# Nanobody design against an Elusimicrobiota acyl carrier protein

Target, the acyl carrier protein from Elusimicrobiota: MIKEEIIRKVNDALIKEFELDPAVMKPDANFFADLGLDSLDAVDMVVVLEQAFKVKMRTNYEIGKIITLNDLYNYIEGLMKKNV

Starting nanobody, numbered sequentially along the chain: QVQLVESGGGSVQAGGSLRLSCVASGDTDSLKALGWFRQAPGKEREGVAALRALSGTTYYADSVKGRFTVSLDNAKNTVYLQMNSLKPEDTALYYCAAQGPARRGNLEPESYDYWGQGTQVTVSA

Predicted complex (target, then binder):
Amino acid sequence: MIKEEIIRKVNDALIKEFELDPAVMKPDANFFADLGLDSLDAVDMVVVLEQAFKVKMRTNYEIGKIITLNDLYNYIEGLMKKNV
Amino acid sequence: QVQLVESGGGSVQAGGSLRLSCVASGDTDSLKALGWFRQAPGKEREGVAALRALSGTTYYADSVKGRFTVSLDNAKNTVYLQMNSLKPEDTALYYCAAQGPARRGNLEPESYDYWGQGTQVTVSA
Repeated sequence: MIKEEIIRKVNDALIKEFELDPAVMKPDANFFADLGLDSLDAVDMVVVLEQAFKVKMRTNYEIGKIITLNDLYNYIEGLMKKNV
Repeated sequence: QVQLVESGGGSVQAGGSLRLSCVASGDTDSLKALGWFRQAPGKEREGVAALRALSGTTYYADSVKGRFTVSLDNAKNTVYLQMNSLKPEDTALYYCAAQGPARRGNLEPESYDYWGQGTQVTVSA
């Protein structure tokens, strides 16, 4: 799966699940400050993305560093490469 | 639109148990959370328990933790509140509530879009 497909699939899933405005879905958008999500939404976001990409996301130090959409795209890209 | 209908309220002596049910109908696929709230006369409505629909994670007010259990039957669109070891201070009108996708928060009444009419729970000493 190429990076552009990851971005589209992430954005579509999050916009649908949380009724986000597509106009705020910029790579540098912060999940809390810019997208208006809270820590409870973060738990739901993990489940949404695991279902969308058929992967298991780890709850470790790497997850804690995911602050922006671009961080998330890169993390998922890394997960998809490891499953080769 | 979502409609919520509670049932299972009643009178019970202290130490007893009751199970509340709430049937959700309408556009239920978009709901992020289902919760139980209660309001005693002259008091503010307070959060009792909530369940995140997607993750299944449950949350409880400190006053009911260990005694109450919230659960969801997705096939029946029904959320339950099992109330054990009931105390007179649990006496209240109990409401089922649902959180839509644009709301944020957990056990705060203002975080919920849809509400039932309430079912009375009365616990006598």

All structures and outcomes described here are computed, and none has been measured in an experiment.

## S55R/P101V

With S55R in the binder's CDR2 and P101V in CDR3, computed binding goes down. The model cannot place either this variant or the starting design reliably on the target, so contacts offer no explanation. The start remains the running best.

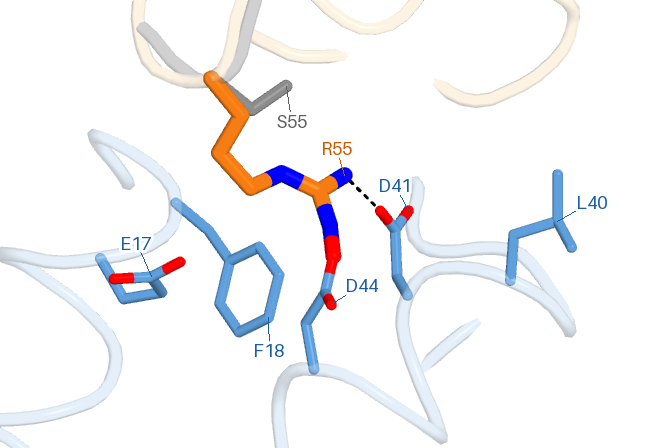
S55R near target E17, F18, L40, D41 and D44, with the old binder laid onto the new pose (old side chain gray, new orange, target residues blue). Only one of the repeated predictions is pictured each time, with dashes for its possible hydrogen bonds; a bond that most other predictions lack is treated as absent in the text.

## L54Y/T57S/A102L/G105S

Predicted binding is reduced by L54Y/T57S in CDR2 together with A102L/G105S in CDR3. Three side chains grow and one shrinks, but the binder's placement is still too uncertain to tell which matters. None is kept.

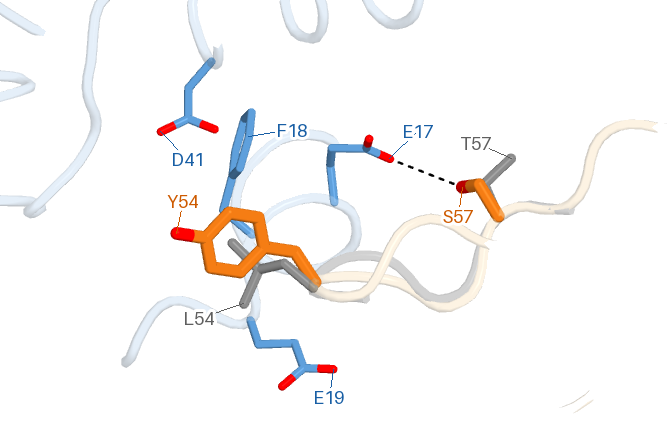
L54Y/T57S near target E17, F18, E19 and D41, with the old binder laid onto the new pose.

## S55R/A102P

S55R/A102P is less likely to bind than the start, by the model. Arginine adds positive charge to CDR2 and proline restricts the CDR3 backbone, yet no dependable binding arrangement emerges. The start stays in place.

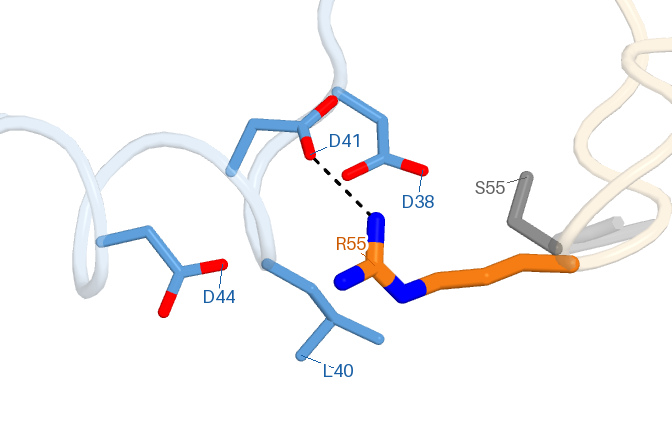
S55R near target D38, L40, D41 and D44, with the old binder laid onto the new pose.

## P101F/R104G

The modelled interface deteriorates with P101F/R104G, and both are discarded. CDR3 gains an aromatic ring and loses a positive charge, along with a rigid proline. With the pose unresolved, the decline cannot be traced to a contact.

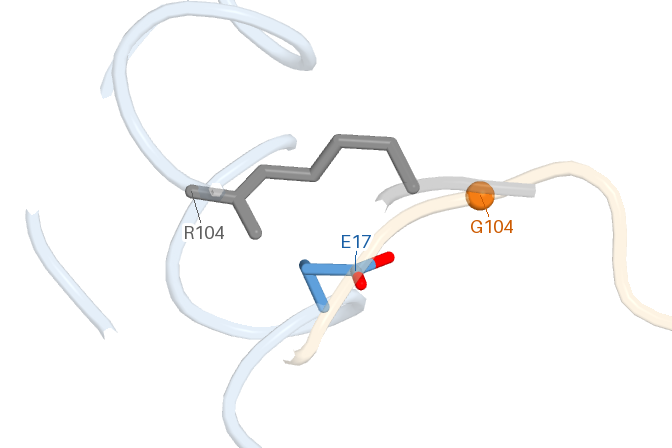
R104G near target E17, with the old binder laid onto the new pose.

## T57V/L107K

Computed binding goes up with T57V/L107K, which becomes the running best. The binder now takes a definable position, in which V57 of CDR2 grazes target V43, while K107 of CDR3 makes no consistent contact. Trading threonine's hydroxyl for a methyl may suit that nonpolar spot, and lysine may suit the acidic target, but their effects are not separated.

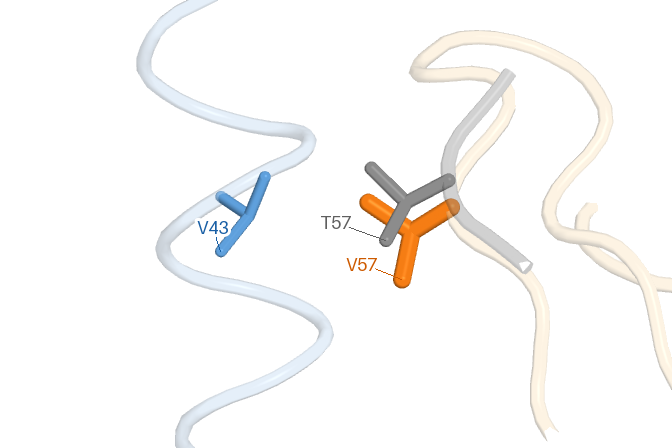
T57V beside target V43.

## R103I/R104H

For the CDR3 pair R103I/R104H, predicted binding is reduced. In the running best, binder R103 has no lasting contact. Binder R104, however, forms a salt bridge with target D41, hydrogen-bonds to the G36 backbone and lies against L37, D38 and D41.

The variant has no reliable pose and is dropped. Histidine is shorter and mostly neutral, so losing the reach and charge of R104 is the likelier cause.

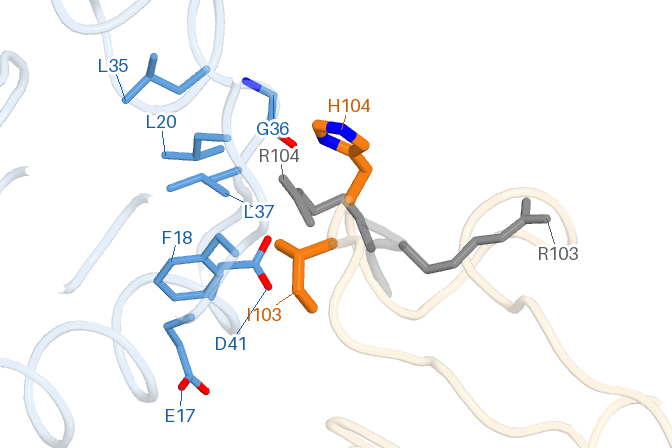
R103I/R104H near target E17, F18, L20, L35, G36, L37 and D41.

## L54T/P101S/A102V/R103Y

L54T/P101S/A102V/R103Y sends computed binding sharply down and is not kept. Before the change, binder L54 rests on target D44, V47 and V48. Binder P101 meets target F18 and E19, which binder A102 also brushes.

Afterwards the model cannot settle on a placement. Small polar side chains at 54 and 101 plausibly give up nonpolar contact, though the other replacements may contribute.

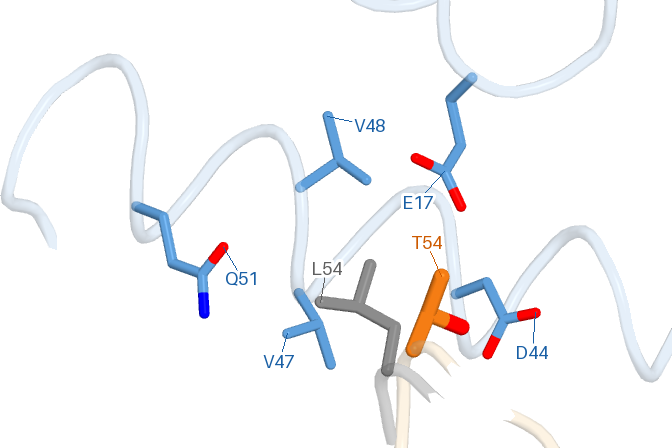
L54T near target E17, D44, V47, V48 and Q51, with the variant laid onto the earlier design's pose.

## N106Q/S111A

The modelled interface improves with N106Q/S111A, both in CDR3, and this is the new running best. Binder Q106 lies against target L40 as the shorter asparagine did, and position 111 has no persistent contact in either form. These contacts do not explain the gain.

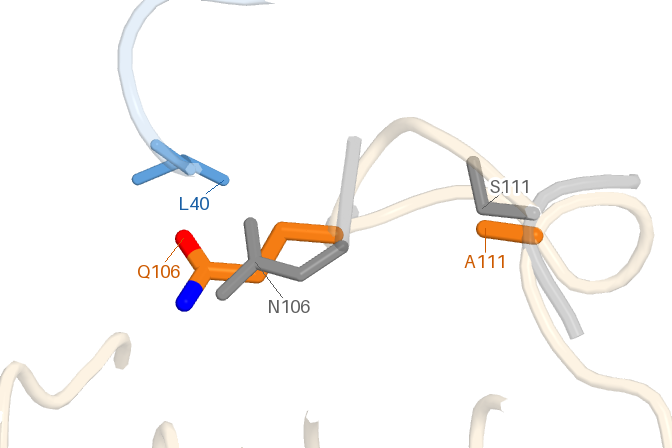
N106Q/S111A, shown with target L40.

## L54G/P101Y

By the model, L54G/P101Y is much less likely to bind, so the running best stands. Binder L54 had covered target D44 and V47, and binder P101 had touched target F18 and E19. The pose now becomes uncertain. Glycine leaves no side chain against the target helix, and tyrosine may fit poorly where a compact proline sat.

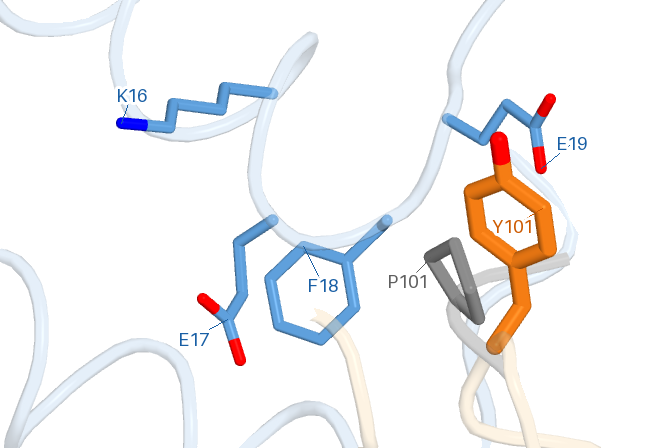
P101Y near target K16, E17, F18 and E19, with the variant laid onto the earlier design's pose.

## R52S/S55L

Predicted binding is greatly reduced by R52S/S55L in CDR2, and the pair is rejected. In the running best, binder R52 leans on target L40 and forms salt bridges with D41 and D44, while binder S55 hydrogen-bonds to target D44.

Serine at 52 offers neither charge nor much surface, and leucine at 55 has no hydrogen-bonding side chain. Either loss could explain why no clear pose survives.

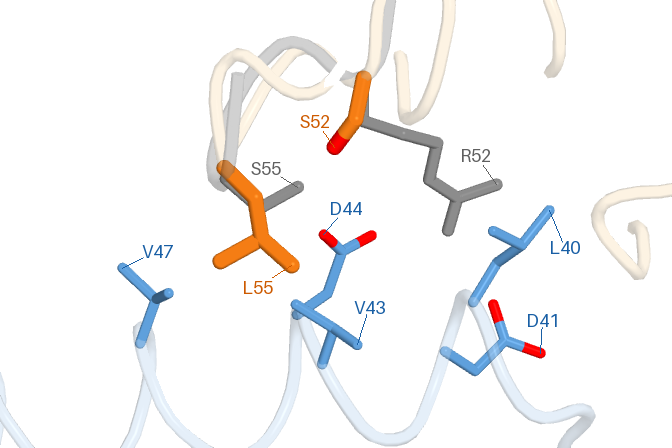
R52S/S55L near target L40, D41, V43, D44 and V47, with the variant laid onto the earlier design's pose.

## A33S/A50V/R52L/G105K

With A33S/A50V/R52L/G105K, computed binding goes up, and all four are carried forward. In CDR2, V50 reaches target L40, which alanine did not. Binder L52 gives up arginine's salt bridges but touches both target L40 and V43, and binder V57 now sits more fully against V43.

In CDR3, K105 lies against target G36, and the backbone hydrogen bond from this position moves from target D38 to D41. In CDR1, S33 makes no regular contact, like the alanine before it. Its neighbour K32 switches its salt bridge from target D41 to E17 and also bonds to the E17 backbone. Binder S55 loses its bond to target D44, and binder P101 leaves target F18.

Better nonpolar coverage of target L40 and V43 may outweigh the lost polar contacts, although no single replacement can be credited.

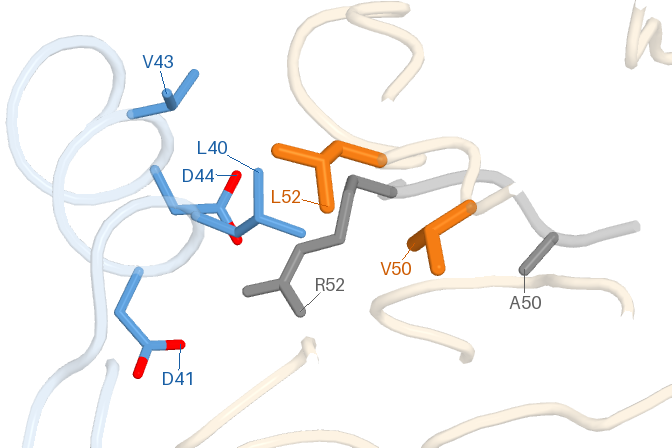
A50V/R52L near target L40, D41, V43 and D44.

## L52A/L54P

The modelled interface deteriorates badly with L52A/L54P, leaving the running best as it is. Binder L52 had covered target L40 and V43, and binder L54 had covered V47. The variant cannot be placed with confidence. Alanine, like serine earlier, is probably too short at 52, and proline may also distort CDR2.

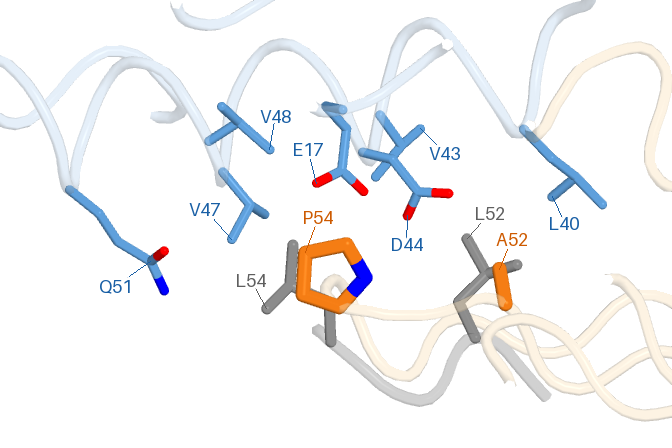
L52A/L54P near target E17, L40, V43, D44, V47, V48 and Q51.

## K32S/L54Y

K32S/L54Y greatly reduces predicted binding and is set aside. Binder K32 had held target E17 through a salt bridge and a hydrogen bond to its backbone, a charged link that serine cannot reproduce. Tyrosine at 54 may also be too bulky for leucine's place on target V47. No trustworthy pose remains to distinguish these explanations.

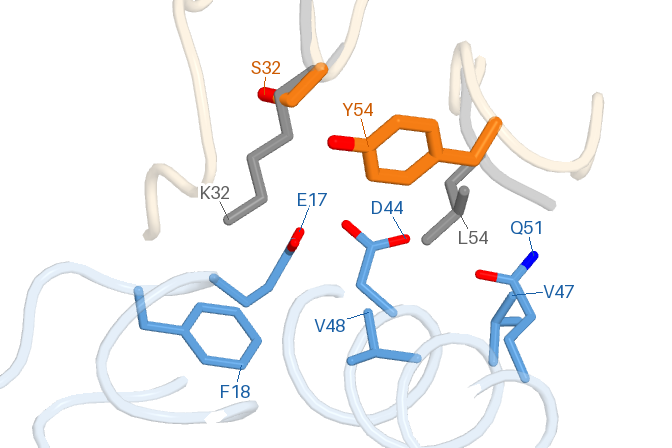
K32S/L54Y near target E17, F18, D44, V47, V48 and Q51, with the variant laid onto the earlier design's pose.

## R104F/K105N

Computed binding falls steeply with R104F/K105N, and neither is retained. In the current running best, binder R104 hydrogen-bonds to the backbones of target F18 and L35 while lying against F18, L20 and L37. Binder K105 meets target G36 and bonds to D41 through its own backbone.

The variant's placement is uncertain. Phenylalanine offers nonpolar surface but none of arginine's hydrogen bonds, and the pair removes two positive charges facing an acidic protein, so both effects may count.

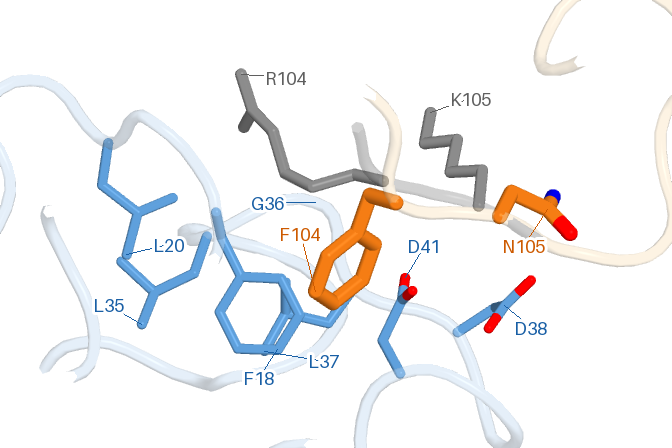
R104F/K105N near target F18, L20, L35, G36, L37, D38 and D41, with the variant laid onto the earlier design's pose.

## L54I/R103S/R104E/K107R

The model finds L54I/R103S/R104E/K107R far less likely to bind, and the running best holds. There, binder K107 now lies along target D38 and L40, hydrogen-bonding to S39 and, through its backbone, to D38. Binder L54 rests on target V47, and binder R103 only skims target F18 and D41.

The variant loses this defined pose. Charge reversal at 104 is the leading suspect, since glutamate cannot donate arginine's hydrogen bonds to the target backbone. The milder swaps at 54 and 107 cannot be judged separately.

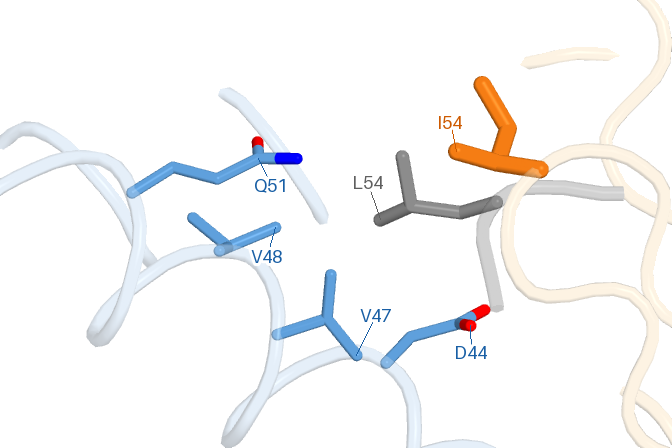
L54I near target D44, V47, V48 and Q51, with the variant laid onto the earlier design's pose.

## L54F/Y59R

With L54F/Y59R in CDR2, the modelled interface deteriorates severely, so both are dropped. Binder L54 had contacted target V47, and binder Y59 had contacted target L40. The model no longer finds a firm arrangement. Arginine may be a poor substitute for a ring against nonpolar L40, and phenylalanine may not match leucine's fit.

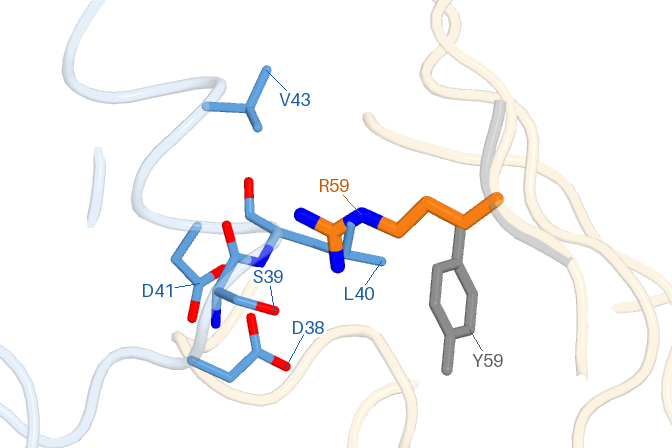
Y59R near target D38, S39, L40, D41 and V43, with the variant laid onto the earlier design's pose.

## Q99M/R103G

Predicted binding is greatly improved by Q99M/R103G in CDR3, and both are kept. Binder position 99 has no stable contact before or after. Where R103 only skimmed target F18 and D41, G103 makes a backbone-to-backbone hydrogen bond with target E17. Binder R104 also gains a bond to the target E19 backbone.

Glycine may let the loop adopt a shape that isoleucine, tyrosine and serine would not favor, though those came with other replacements. An indirect contribution from M99 remains possible.

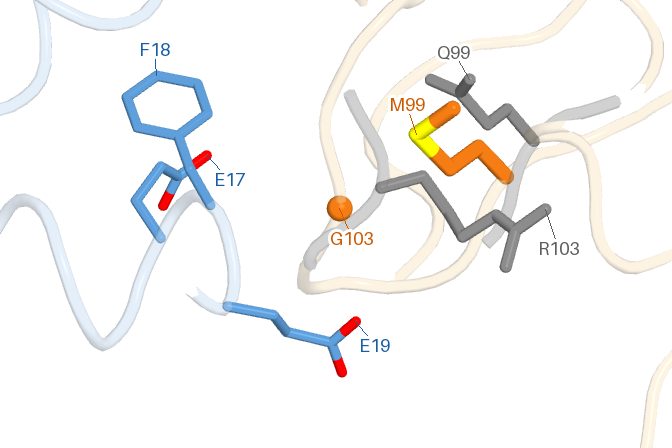
Q99M/R103G, shown with target E17, F18 and E19.

## Final design

The best design overall carries A33S/A50V/R52L/T57V/Q99M/R103G/G105K/N106Q/L107K/S111A. Its predicted binding is far better than that of the start, and the model is confident in its interface.

Final nanobody: QVQLVESGGGSVQAGGSLRLSCVASGDTDSLKSLGWFRQAPGKEREGVAVLLALSGVTYYADSVKGRFTVSLDNAKNTVYLQMNSLKPEDTALYYCAAMGPAGRKQKEPEAYDYWGQGTQVTVSA

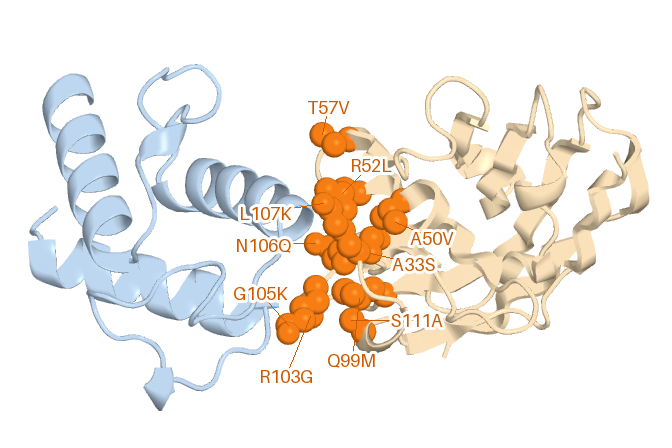
The final complex, with the target pale blue, the binder pale orange and side chains that differ from the start as orange spheres.

## What the predictions favor

On the target's helical patch of L40, V43 and V47, the predictions favor nonpolar CDR2 side chains. Binder V50, L52 and Y59 gather around L40, while L52 and V57 cover V43, and L54 covers V47. Every variant that replaces L54 fares worse, though always alongside other changes.

Around the acidic residues and loops, they favor positive charge and hydrogen bonding, often involving the backbone. Binder K32 pairs with target E17, G103 bonds to the E17 backbone, and A102 rests against E19. Binder R104 bonds to the backbones of target F18, E19 and L35 and lies against F18, L20 and L37. Binder K105, Q106 and K107 follow the target from G36 to D44, with Q106 hydrogen-bonding to D38, D41 and D44 in the final model.

The predictions argue against small side chains at binder position 52, departures from leucine at 54, and replacing R104, K32 or Y59, with the caution that none was tested alone. Positive charge is not needed everywhere: the best modelled design does without the arginines at 52 and 103.